Interviewer: The target is a DUF3088 domain-containing protein from Pseudodesulfovibrio.

Target sequence: MKDILFLLRGDFTKDTIGPFYCPDCIALEGILSYFPELREKINVVYVDYDQPRKALVDVLGEENQSCPALVLANPAQAGGLGITVKKSQFRSFLDDQKDILHYLHQIHGTSRAAS

Starting nanobody, numbered sequentially: QVQLQQSGGGLVQAGGSLRLSCAASGRLSSLHVIGWFRQAPGKEREFVGGISFILEEITYADSVRGRFTISRDDAKATVYLQMNSLKPEDTAVYYCATPRDGSFKIREGGDYIWGQGTQVTVSS

Designer: All structures and binding effects here are computed, not measured.

Interviewer: How does the nanobody fare with L55N+D101Q+S103F+F104M?

Designer: It ranks far lower than the start, with no reliable pose. Originally, the binder's F104 in CDR3 lies against the target's F6, V45, A55, D58 and V59, and D101 forms a salt bridge with target K54. Losing that ring and charge could matter, but the four mutations cannot be separated.

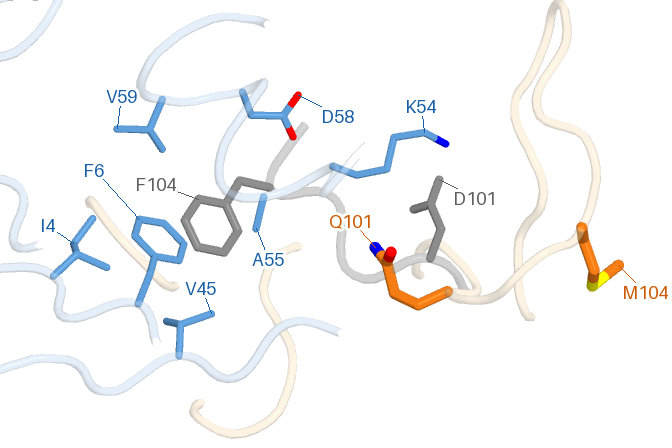
F104M and D101Q laid onto the starting pose near target F6, V45 and K54, with old side chains gray, new ones orange and target residues blue. Only one of the repeated predictions is pictured each time, with dashes for its possible hydrogen bonds; only those that persist from model to model count as bonds in the text.

Interviewer: What about I54L, in CDR2?

Designer: The modelled interface improves, making this the current lead. Leucine keeps the contact with target N43 but gives up I4. Meanwhile, the binder's L55 settles against target V59, and E56 hydrogen-bonds to the backbone of target M1, so the benefit may come through its neighbours.

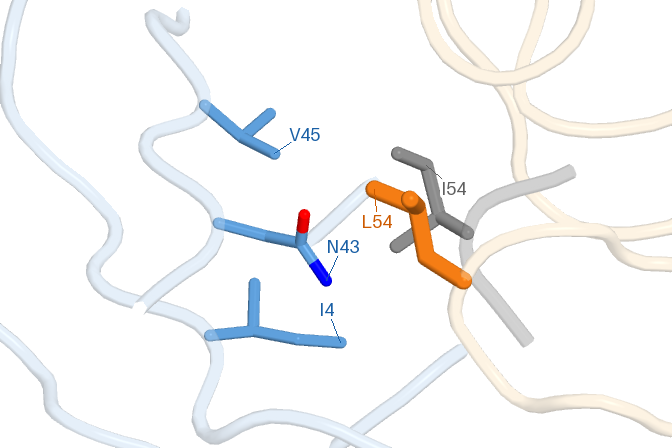
I54L beside target I4, N43 and V45.

Interviewer: And E56L, in the same loop?

Designer: That is expected to be a weaker binder. Leucine still touches target M1 but cannot make glutamate's hydrogen bond to its backbone, which probably explains the drop.

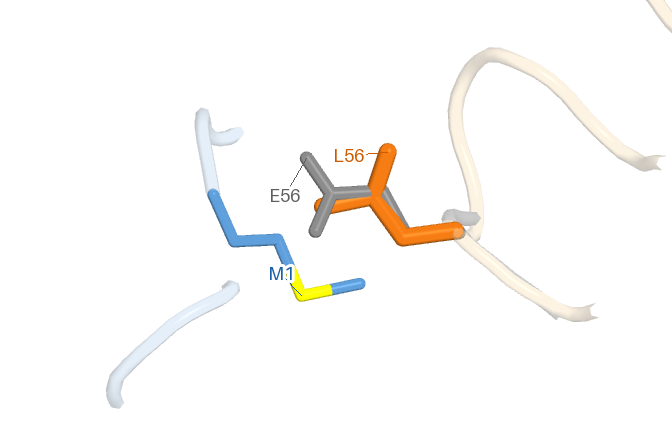
E56L with target M1.

Interviewer: What does S103G do in CDR3?

Designer: It ranks higher and joins I54L in the current lead. Serine only grazes target K54 and D58; glycine grazes those and A55, while the binder's F104 stops packing against D58. Having no side chain may let the loop fit this helix more comfortably.

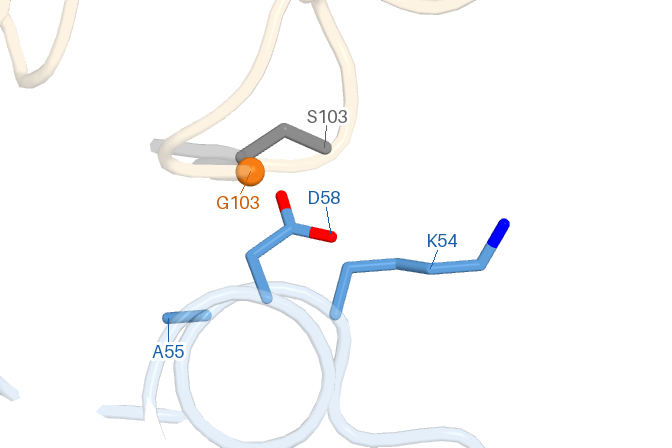
S103G near target K54, A55 and D58.

Interviewer: How about D101G?

Designer: It is predicted to be harmful. Aspartate packs against target K54 and pairs with its positive charge, whereas glycine hardly reaches it. Both losses plausibly contribute.

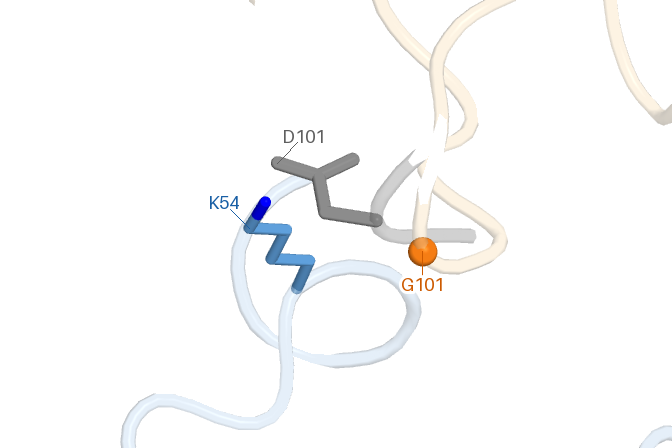
D101G with target K54.

Interviewer: Where does L54A+E57K+G102S+R107E land?

Designer: Far below the current lead, without a dependable pose. The charge reversals remove the partners in two salt bridges, binder E57 to target R91 and binder R107 to target D58. Repulsion is a reasonable suspect, though alanine also offers target N43 less surface, and no mutation is isolated.

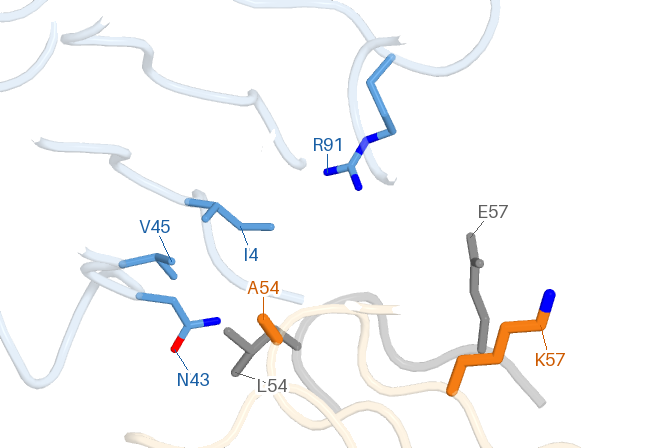
L54A and E57K with target I4, N43, V45 and R91.

Interviewer: What happens with S30P, in CDR1?

Designer: The modelled interface deteriorates. Neither residue holds a steady contact with the target, but the binder's E57 loses its salt bridge to R91. Proline restricts the backbone, so the effect may be indirect.

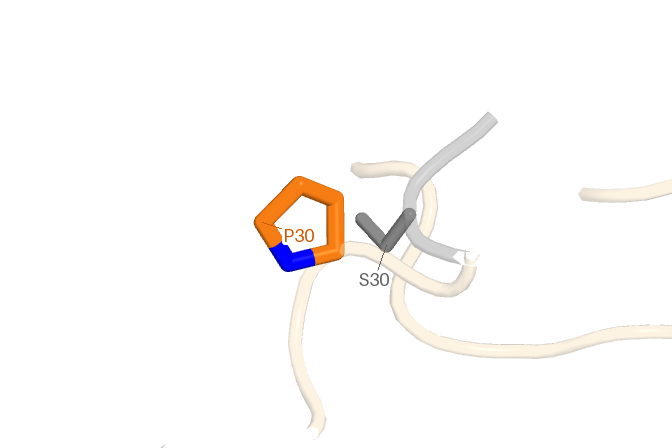
S30P, with no target residue near enough to draw.

Interviewer: And S30P+L54I+I58T+F104L?

Designer: This is expected to be a stronger binder and becomes the current lead, retaining G103. The restored I54 lies against the target's strand residues I4, N43 and V45. The smaller L104 keeps F6, A55 and the backbone hydrogen bond to D58, but releases V45 and V59. Binder P30 and T58 make no steady contact.

In CDR1, H32 now meets target V45, and R27 forms a salt bridge with D48, although it also nears the positive R9. The links from binder E56 to the M1 backbone and from E57 to R91 disappear. Since S30P alone ranks lower and reverting position 54 undoes an earlier gain, the combination seems to matter.

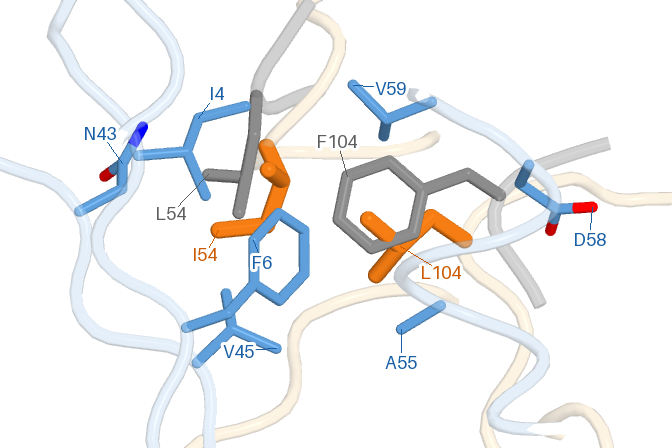
F104L and L54I among target I4, F6, N43, V45, A55 and D58.

Interviewer: What is the result of G103Y?

Designer: The variant ranks much lower. Tyrosine packs against target K54 and D58, which glycine only brushes, and the binder's R107 moves away from the like charge of K54. Those changes look favorable, so the contacts don't explain the result. Perhaps the loop needs glycine's small size or flexibility.

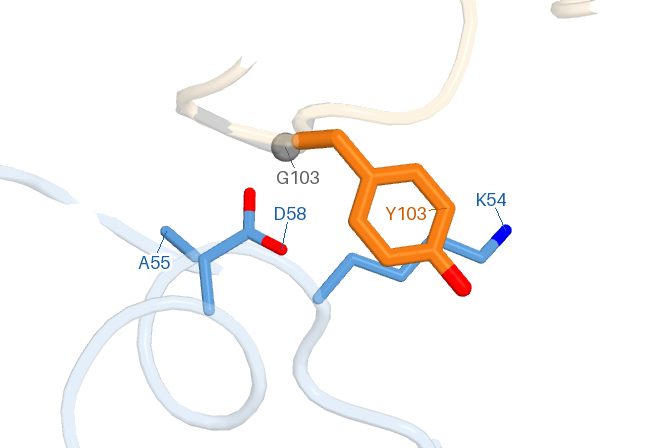
G103Y beside target K54, A55 and D58.

Interviewer: What about I54F+G102M+L104G+R107V?

Designer: A far weaker binder is predicted, with no trustworthy pose. Glycine removes the side chain resting on target F6 and A55, valine cannot form a salt bridge with D58, and positions 54 and 102 gain bulk. Any of these could contribute.

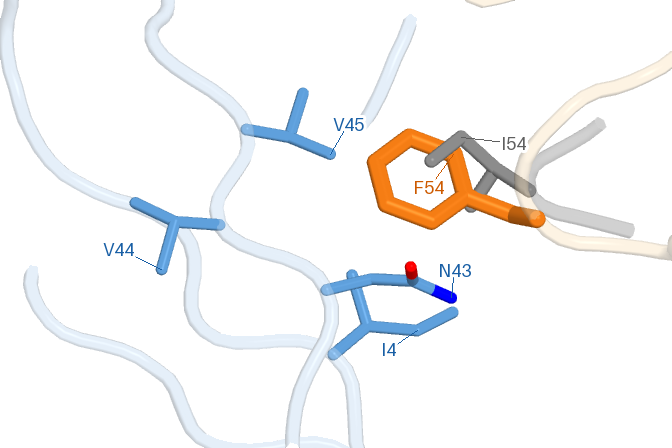
I54F laid onto the current lead's pose near target I4, N43, V44 and V45.

Interviewer: How does K105R compare, in CDR3?

Designer: It is predicted to be harmless, ranking about level, so K105 stays. Lysine packs against target D58 and hydrogen-bonds to it through its own backbone. Arginine instead bonds to the backbone of D58, apparently an even trade.

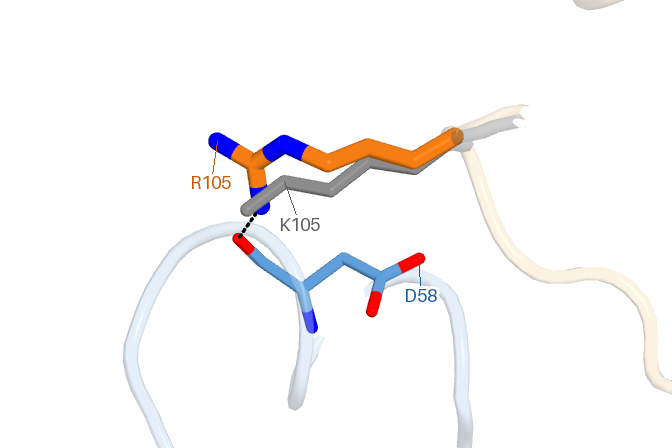
K105R with target D58.

Interviewer: And R27E+L55G+G102S+L104W?

Designer: It ranks far lower, and no convincing pose emerges. Glutamate at 27 would face the negative target D48, arginine's former partner, while tryptophan may crowd the space by F6 and A55. Binder positions 55 and 102 previously touch the target only lightly, but the cause remains unresolved.

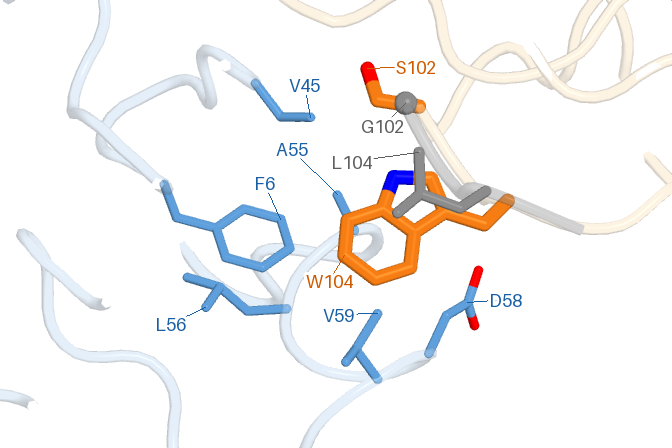
L104W and G102S laid onto the current lead's pose near target F6, V45, A55 and D58.

Interviewer: What does L104F do alone?

Designer: The modelled interface deteriorates sharply. Phenylalanine keeps leucine's contacts and regains target V45 and V59, yet the binder's I54 loses V45. The ring may compete with I54 for room. This supports leucine in the present setting, even though phenylalanine touches more of the target.

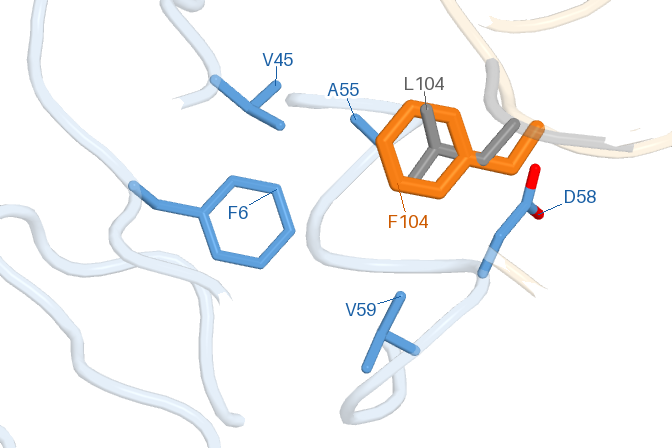
L104F among target F6, V45, A55, D58 and V59.

Interviewer: What comes of P30D+S52N+K105I+Y112F?

Designer: It ranks below the current lead. Binder I105 preserves lysine's contacts with target D58, and positions 30, 52 and 112 still have no steady contact. However, the binder's R27 loses its salt bridge to D48 while leaving the like charge of R9, and I54 exchanges packing against N43 for a backbone hydrogen bond. Replacing the proline may shift CDR1, but that is not isolated.

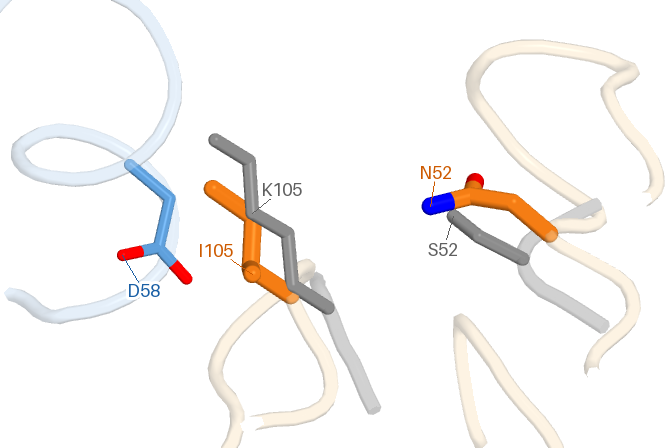
K105I and S52N, shown with target D58.

Interviewer: How about R27I+I54L+D101Y+L104T?

Designer: This is expected to be a much weaker binder, and its pose is uncertain. Isoleucine cannot pair with the charge of target D48, and threonine offers F6 and A55 less nonpolar surface. The residues facing target N43 and K54 change too, so the blame cannot be assigned.

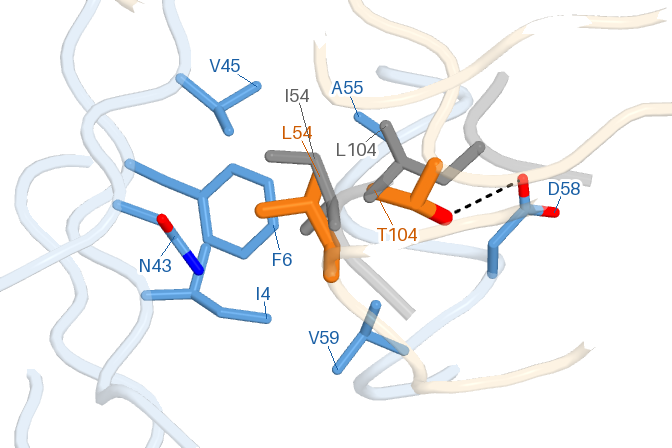
L104T and I54L near target I4, F6, N43, V45 and A55.

Interviewer: And R27K?

Designer: The ranking is essentially unchanged, and R27 stays. Lysine reproduces both the salt bridge with target D48 and the packing beside R9, suggesting either positive side chain serves.

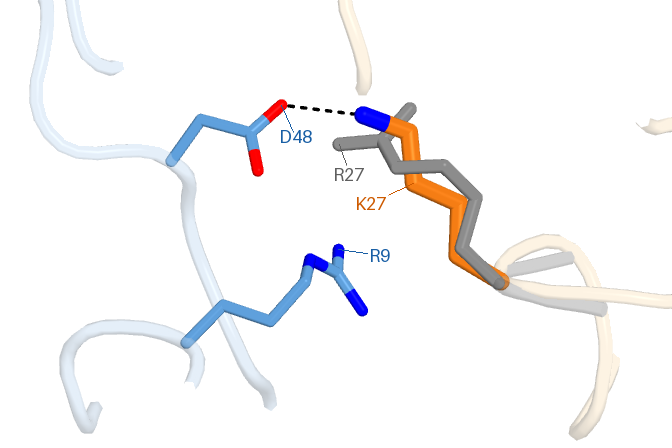
R27K with target R9 and D48.

Interviewer: What happens with L104E?

Designer: It is predicted to be very harmful. Glutamate retains target A55 and the backbone hydrogen bond to D58 but loses F6, and the binder's I54 again loses V45. A negative charge probably suits this largely nonpolar patch poorly, especially beside D58.

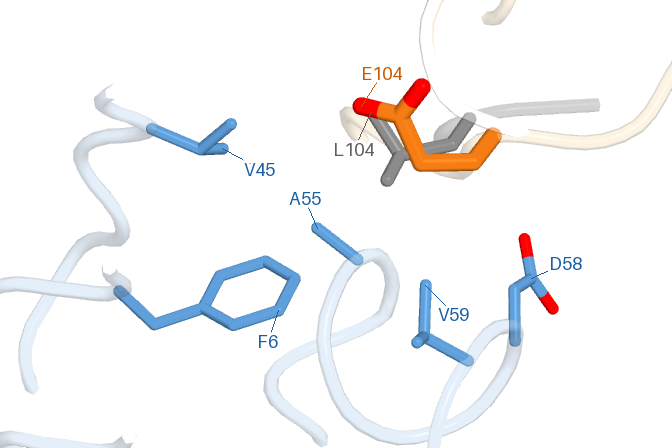
L104E among target F6, V45, A55, D58 and V59.

Interviewer: Which design ranks highest overall?

Designer: The one carrying S30P+I58T+S103G+F104L, with position 54 back to isoleucine. It ranks far above the start and has a confidently predicted interface.

Final sequence: QVQLQQSGGGLVQAGGSLRLSCAASGRLSPLHVIGWFRQAPGKEREFVGGISFILEETTYADSVRGRFTISRDDAKATVYLQMNSLKPEDTAVYYCATPRDGGLKIREGGDYIWGQGTQVTVSS

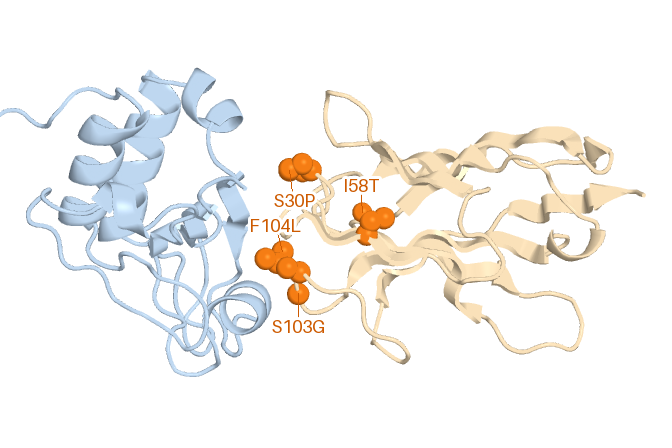
The final complex, with the target pale blue, the binder pale orange and side chains differing from the start as orange spheres.

Interviewer: What does this target want from a binder?

Designer: The predictions favor nonpolar packing bordered by complementary charges. Binder L104 rests on target F6 and A55, while I54 covers I4, N43 and V45, with H32 also touching V45. At the target's helix, they favor glycine at binder 103, aspartate at 101 against K54, and backbone hydrogen bonds from 104 and 105 to D58. R107 supplies a salt bridge to D58, though it is never changed alone.

Arginine or lysine suits binder 27, opposite target D48, and either serves at 105. Glutamate at 56, beside target M1, is preferred to leucine in the earlier setting. In the final arrangement, the predictions argue against phenylalanine or glutamate at 104 and tyrosine at 103, even where a larger residue adds contacts.